# Mutating a nanobody against an HPt domain-containing protein

The nanobody covered a largely helical surface on an HPt domain-containing protein from Pseudomonadota, where hydrophobic side chains lay alongside arginines and a cluster of serines. All structures and effects on binding described here were computed, and none was measured in an experiment.

Target sequence: MSEPQNPGSPGATPPSAPAGLDAVALGRLRELDPDGRHGVLQRVLTAFETSLSRMLVQLAAEREGGNAAVVAGVAHTLKSSSASVGALELARACAEVEHRLRTGEPGSLGGDIERLTLAGESALATVRAMLRP

Starting nanobody: QVQLVETGGGLVQPGGSLKLSCAASGSISDFALMGWYRQAPGKQRELVATMVLGVAIISEDSVKGRFTISRDNAKNTVYLQMNSLKPEDTAVYYCNARSFAGGYYDYWGQGTQVTVSS

A model of the two together, with the target as the first chain:
Amino acid sequence: MSEPQNPGSPGATPPSAPAGLDAVALGRLRELDPDGRHGVLQRVLTAFETSLSRMLVQLAAEREGGNAAVVAGVAHTLKSSSASVGALELARACAEVEHRLRTGEPGSLGGDIERLTLAGESALATVRAMLRP
Amino acid sequence: QVQLVETGGGLVQPGGSLKLSCAASGSISDFALMGWYRQAPGKQRELVATMVLGVAIISEDSVKGRFTISRDNAKNTVYLQMNSLKPEDTAVYYCNARSFAGGYYDYWGQGTQVTVSS
């Protein structure tokens, strides 16, 4: 039976990362390619940038009379991918929007789209700066 | 509670093939990363292959071109196809998965033995 490993103790805070991407998540990706020889970080961030760009276009298409199922699908997909690269603000926004839409809590689809778009554009700018310094 | 179950290990002749499978089950249905490590006797555990956001990462030049990783996200299952096996591939192969639920955690399977012997 496998036990989970908790990477940190409560109350321990890593040094602040630049705005946007979590240093712990990035460190975990760097561990897969410690000398950078295989370009793992660049390749993963490129895959994320491509997916995020596409989904921001999808969200924009839903601003007028939008389809909640499409917005929920975008939130679901981005929740996982943003967490993997350390875009934690976007991941949180995705989780909260997905939860709201699945449970019917009070709110508006327009507000959901606005929230995801703002967080997504911030994450996208951060990722692009890292890919093209 | 998360369980990772590896299957597909065994004894094979040099030049042979095996396909390892790792299925994740339990309370967490999404993993940011799933992949494979191996540990030969007397050596440290080393990354073999992993998949992150559809990006396949093969860590060693010596396994490149011979091993292929794939993932079925709907089943939370990752596969390692191992071709042209050599005695130096003999090791216990461990499944690894990472999730974001409730903190940032790595999960490990019990391992499956791969033995390549003439």

Numbering runs sequentially along each chain rather than by an antibody scheme, and residues belong to the nanobody unless marked as the target's. At the start, CDR2 lay against target V40, R43, V44, F48 and S81, CDR1 against target L32 and S84, and CDR3 against target R28 and A83. Each step mutated the incumbent, the best design up to that point.

## Step 1: I57->W + D106->W

Two tryptophans made a far poorer predicted binder, and the starting design stayed. I57 in CDR2 had rested on target V40, while D106 in CDR3 had formed a salt bridge with target R28. The variant could not be placed reliably, so excess bulk and the lost charge were only possible causes.

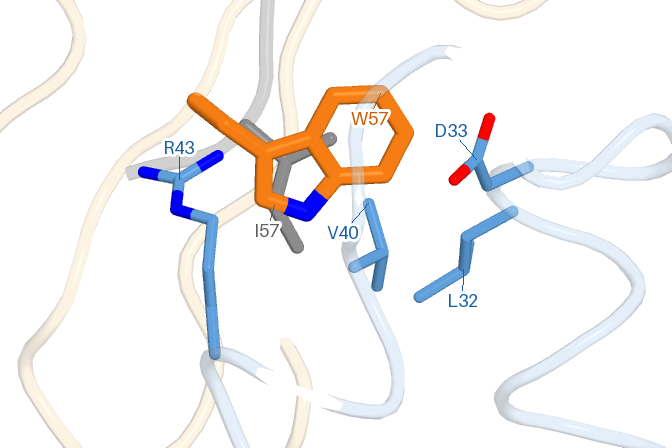
I57->W, overlaid on the earlier pose near target L32, D33, V40 and R43, with the old side chain gray, the new one orange and target residues blue. Here and below, any dashes link polar atoms that lie close in one sampled model; some don't hold up in repeat predictions, and the text doesn't count them.

## Step 2: L53->V + I57->L

Predicted binding was essentially unchanged, and neither CDR2 mutation was kept. V53 retained the leucine's contacts with target V44, F48 and S81 and added target A47, while L57 still met target V40. Both sites seemed to tolerate a similar aliphatic residue. New hydrogen bonds from A32 and Y104 brought no net gain.

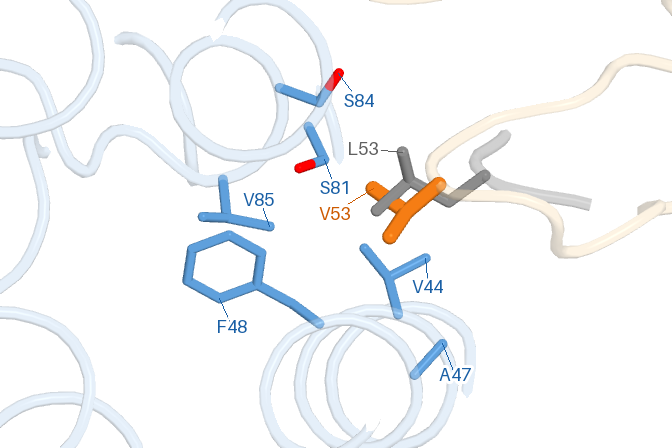
L53->V among target V44, A47, F48 and S81.

## Step 3: A32->N + V52->I

This variant was a better predicted binder and became the incumbent. In CDR1, A32 had simply leaned on target S84, whereas N32 hydrogen-bonded to that serine and to both the side chain and backbone of target S80. In CDR2, V52's packing against target V44 gave way to light contacts from I52 with target L29, L32, V44 and S84. An amide suits serine hydroxyls, making N32 a plausible source of the gain, though it was not tested alone.

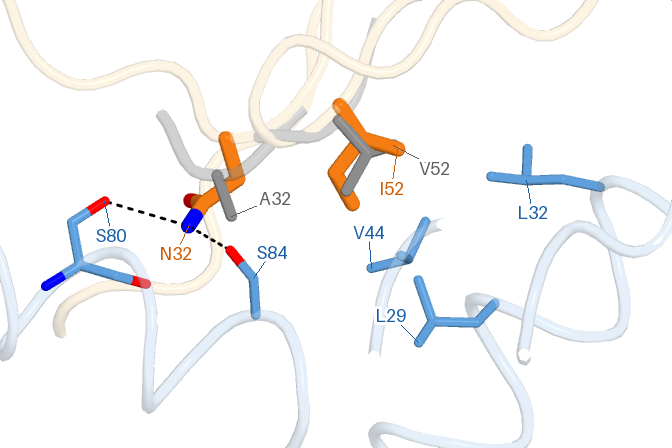
A32->N + V52->I with target L29, L32, V44, S80 and S84.

## Step 4: L53->A + Y104->R

The result, a much poorer predicted binder, was discarded. L53 had sat against target S81, but alanine only grazed that area. In CDR3, Y104 had lain against target R28, whereas R104 found no stable partner, and the nanobody shifted. Lost hydrophobic bulk and repulsion between arginines could both have contributed.

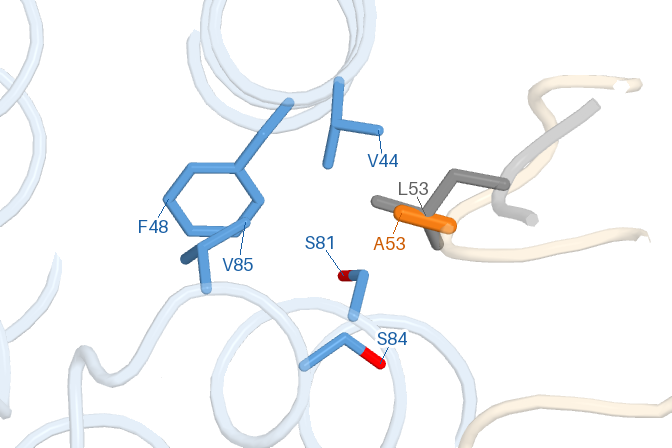
L53->A facing target V44, F48, S81 and S84.

## Step 5: I58->L + F100->L

The two leucines gave a poorer predicted binder and were dropped. F100 in CDR3 had spanned target R28 and S84; L100 met target A83 and S84 but missed the arginine, perhaps for lack of a broad ring. Position 58 in CDR2 lost a faint contact with target H38, which also lost E60 as a partner but gained a hydrogen bond from the backbone of S59.

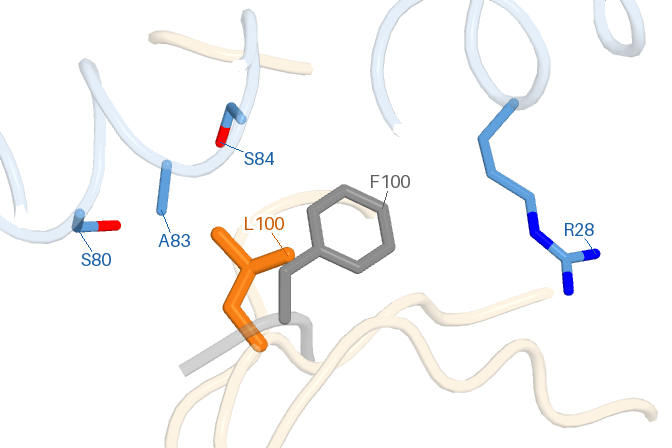
F100->L beside target R28, A83 and S84.

## Step 6: F100->Y + A101->V

A better predicted binder emerged, and both CDR3 mutations were carried forward. Y100 preserved the ring's contacts with target R28 and S84. A101 had lacked a steady partner, while the larger valine reached target K79 and S80. That extra packing may have helped, although its effect could not be separated from the tyrosine's.

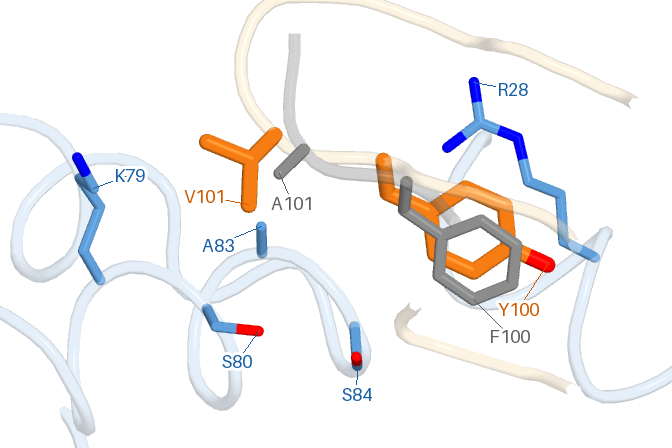
F100->Y + A101->V with target R28, K79, S80 and S84.

## Step 7: F31->I + A56->P

This pair was neither a better nor a poorer predicted binder, so the incumbent stood. F31 in CDR1 had made no lasting contact, and I31 only brushed target S80. Although the pose moved, P56 in CDR2 kept alanine's backbone hydrogen bond to target R43, as a proline carbonyl can still accept one.

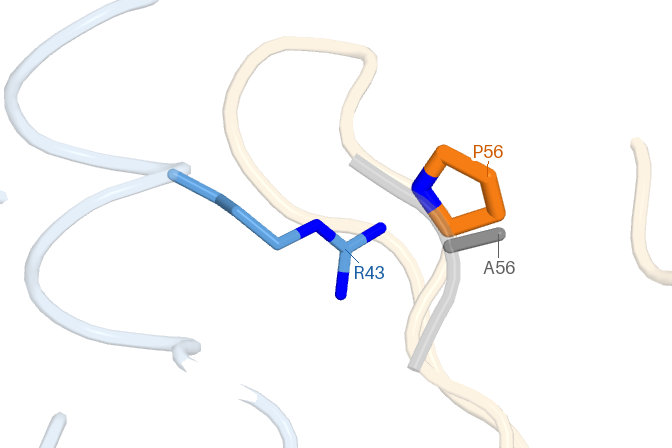
A56->P next to target R43.

## Step 8: D30->I + Y104->P

The variant was a poorer predicted binder and was set aside. In CDR1, I30 packed against target H76, which D30 had only skimmed. P104, however, lost the tyrosine's contact with target R28. That loss, or proline's constraint on the loop, probably outweighed the new packing.

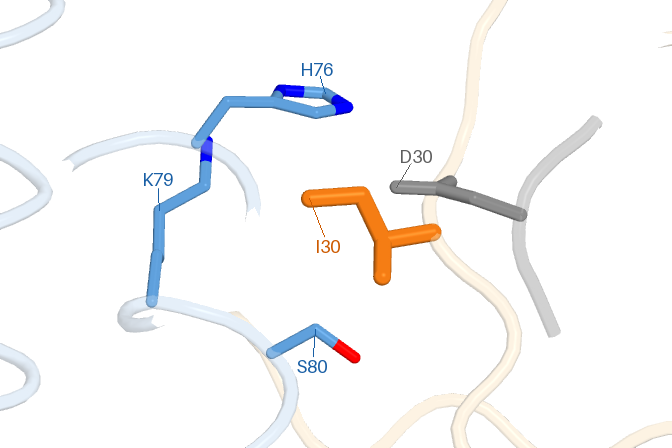
D30->I near target H76, K79 and S80.

## Step 9: I52->T + A56->G

These CDR2 mutations produced a far poorer predicted binder and were not retained. T52 stayed loosely near target V44 and S84 but lost isoleucine's light contacts with target L29 and L32. G56 kept the backbone bond to target R43, yet the pose changed and I57 left target L32. A polar group in a hydrophobic patch, a more flexible loop, or both may have been responsible.

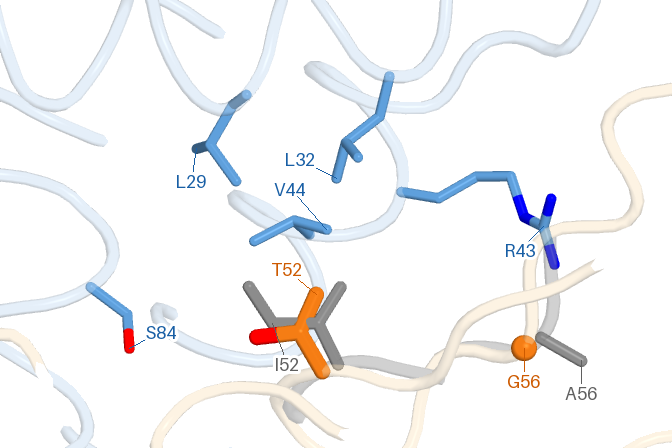
I52->T + A56->G with target L29, L32, R43 and V44.

## Step 10: Y100->N + Y104->R

Replacing both tyrosines yielded a much poorer predicted binder, leaving the incumbent in place. Each ring had rested on target R28. N100 merely grazed target A83 and S84, R104 had no steady contact, and N32 lost its bond to the backbone of target S80. Aromatic faces pair well with arginine's flat, charged group, so removing two was a likely cost.

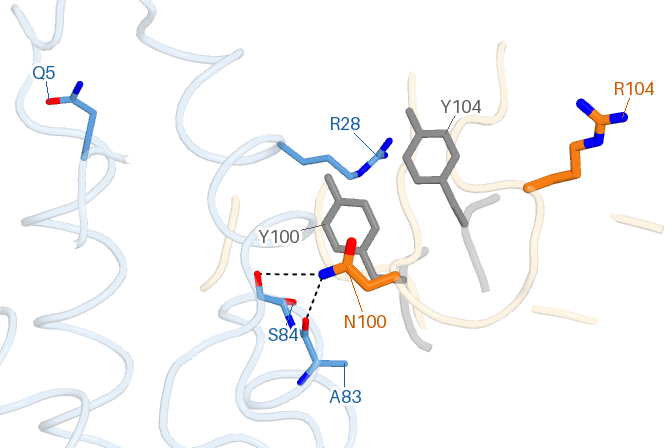
Y100->N + Y104->R around target R28, A83 and S84.

## Step 11: Y100->H + D106->Y

This combination was a poorer predicted binder and was not adopted. In a shifted pose, the smaller H100 ring contacted target A83 and S84 but no longer target R28. D106 had no stable contact in the incumbent, and Y106 reached target P4, apparently without making up the difference.

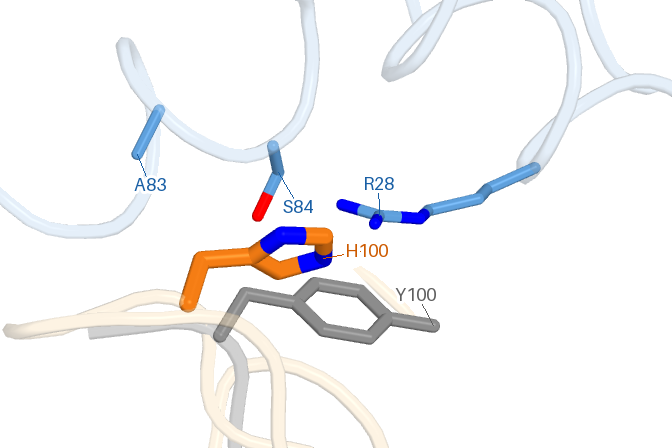
Y100->H beside target R28, A83 and S84.

## Step 12: S59->G + Y100->K

The incumbent held, as the variant was a poorer predicted binder. K100 met only target A83, giving up tyrosine's contacts with target R28 and S84, and the nanobody moved. Position 59 in CDR2 brushed target H38 as either serine or glycine, which pointed to the lost ring or added positive charge as the likelier cause.

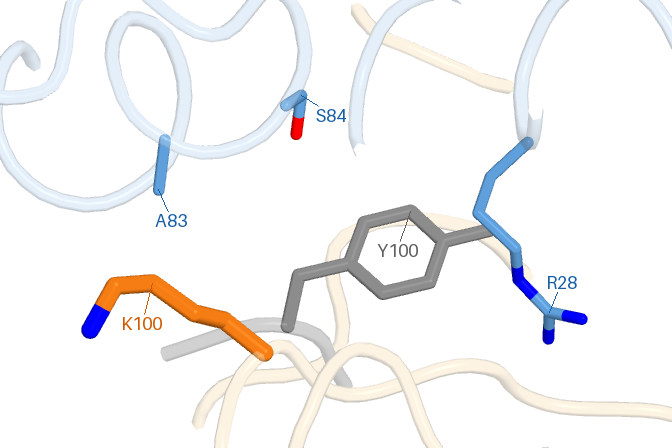
Y100->K with target R28, A83 and S84.

## Step 13: L33->W + S59->N

The pair made a better predicted binder, which took over as incumbent. In CDR1, L33 had contacted only target L32, whereas W33 spread across target R28, L29 and L32. As the pose adjusted, I52 settled onto target L29 and V44, and L53 onto target F48. In exchange, T50 and I57 stopped packing on target L32, and V55 on target V44. N59 lost serine's faint contact with target H38, so the broad indole seemed the more likely contributor.

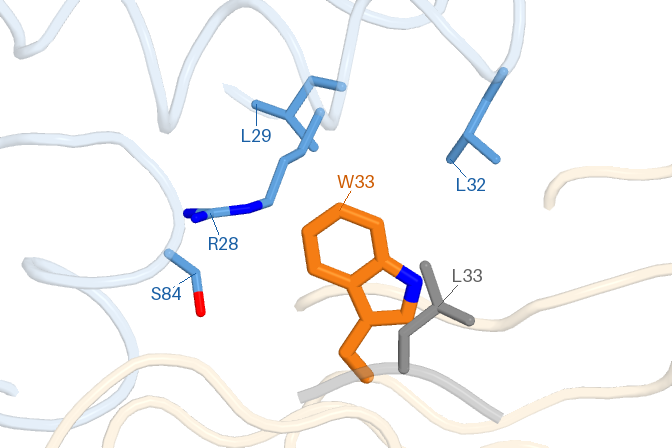
L33->W against target R28, L29 and L32.

## Step 14: L53->Q + I57->M

A far poorer predicted binder resulted, and both mutations were dropped. M57 kept isoleucine's contact with target V40. Q53 touched target V44 and hydrogen-bonded to target S84 and the backbone of target S81, but lost leucine's packing on target F48. N32 also lost its bond to target S84, as did Y100 its bond to target R28. The glutamine may have competed with N32 while placing a polar group in a hydrophobic site.

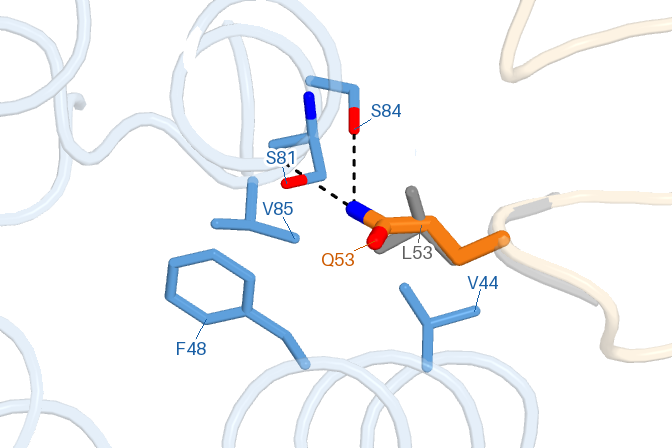
L53->Q near target V44, F48, S81 and S84, with the old nanobody overlaid on the new pose.

## Step 15: D30->G + T50->V

This variant, a poorer predicted binder, was not kept. In the incumbent, D30 hydrogen-bonded to target H76, while G30 only skimmed target S80. V50 in CDR2 packed more firmly on target L32 than threonine had. Elsewhere, N32 lost its bond to target S84, L53 its packing on target F48, and Y100 its bond to target R28, losses that probably exceeded the local gain.

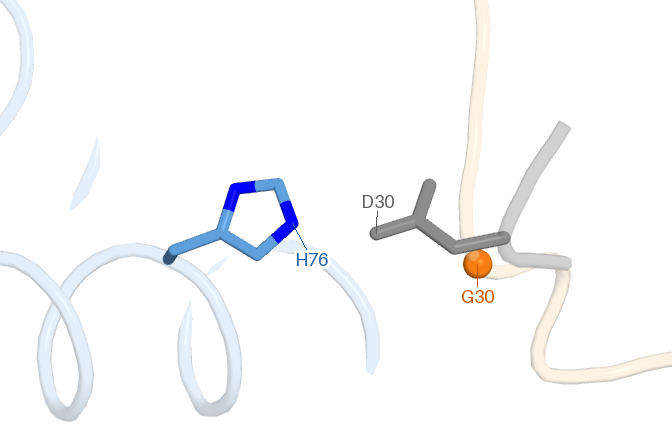
D30->G beside target H76.

## Step 16: N32->F + W33->L

Changing these CDR1 neighbours gave a poorer predicted binder, and the incumbent remained. F32 lay on target S84 but could not reproduce asparagine's hydrogen bonds. L33 retained target L32 while losing target R28 and L29. The pose shifted and D30, I52 and L53 each lost a contact, suggesting that one or both original residues helped seat the nanobody.

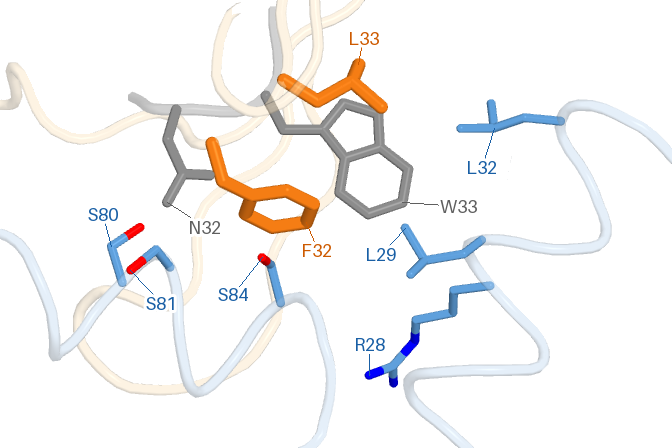
N32->F + W33->L with target R28, L29, L32, S80 and S84.

## Step 17: N32->L + Y100->I

The two aliphatic replacements made a far poorer predicted binder and were discarded. L32, close to asparagine in size, touched target S80 without any of its hydrogen bonds. I100 kept target A83 but lost tyrosine's bond to target R28 and its packing on target S84, and the pose moved. Hydrophobic contact alone appeared unable to replace those interactions.

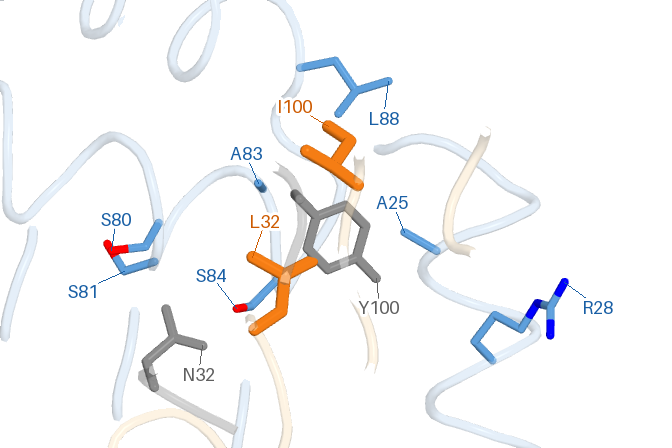
N32->L + Y100->I among target R28, S80, A83 and S84.

## The resulting design

The incumbent from step 13 was the best overall and a far better predicted binder than the starting nanobody. It carried A32->N + L33->W + V52->I + S59->N + F100->Y + A101->V, and its interface was modelled with confidence.

Final nanobody: QVQLVETGGGLVQPGGSLKLSCAASGSISDFNWMGWYRQAPGKQRELVATMILGVAIINEDSVKGRFTISRDNAKNTVYLQMNSLKPEDTAVYYCNARSYVGGYYDYWGQGTQVTVSS

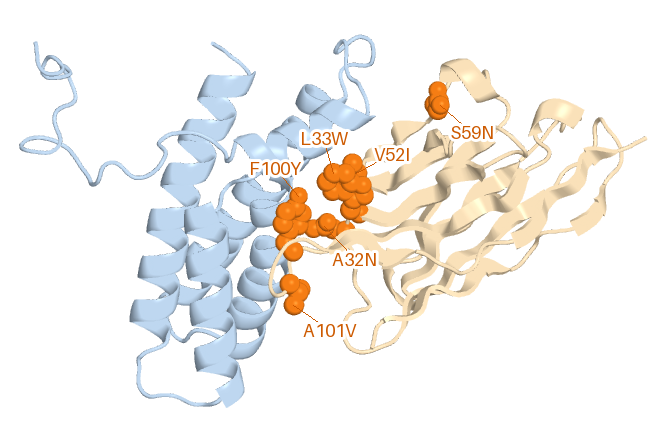
The whole final complex, with the target pale blue, the nanobody pale orange and side chains that differ from the start as orange spheres.

## What the predictions favored

Because mutations came in pairs, preferences at single positions remained inferences. The predictions favored a hydrogen-bonding amide at position 32, facing target S80 and S84, and a large aromatic at 33, covering target R28, L29 and L32. Tyrosines at 100 and 104 also engaged target R28. Phenylalanine had reached it from position 100 too, but every replacement lacking a six-membered aromatic ring at either site lost that contact.

In CDR2, the predictions favored branched hydrophobic residues: I52 against target L29 and V44, L53 against target F48 and S81, and I57 against target V40. Valine at 53 with leucine at 57 was tolerated in the starting design. V55 and the backbone of A56 held target R43, while D30 hydrogen-bonded to target H76 and framework D61 formed a salt bridge with target R37.

For predicted binding, the changes to avoid were polar residues at 52 or 53, alanine at 53, nonpolar replacements for N32, and loss of the large rings around target R28. New contacts elsewhere did not compensate when these interactions were lost.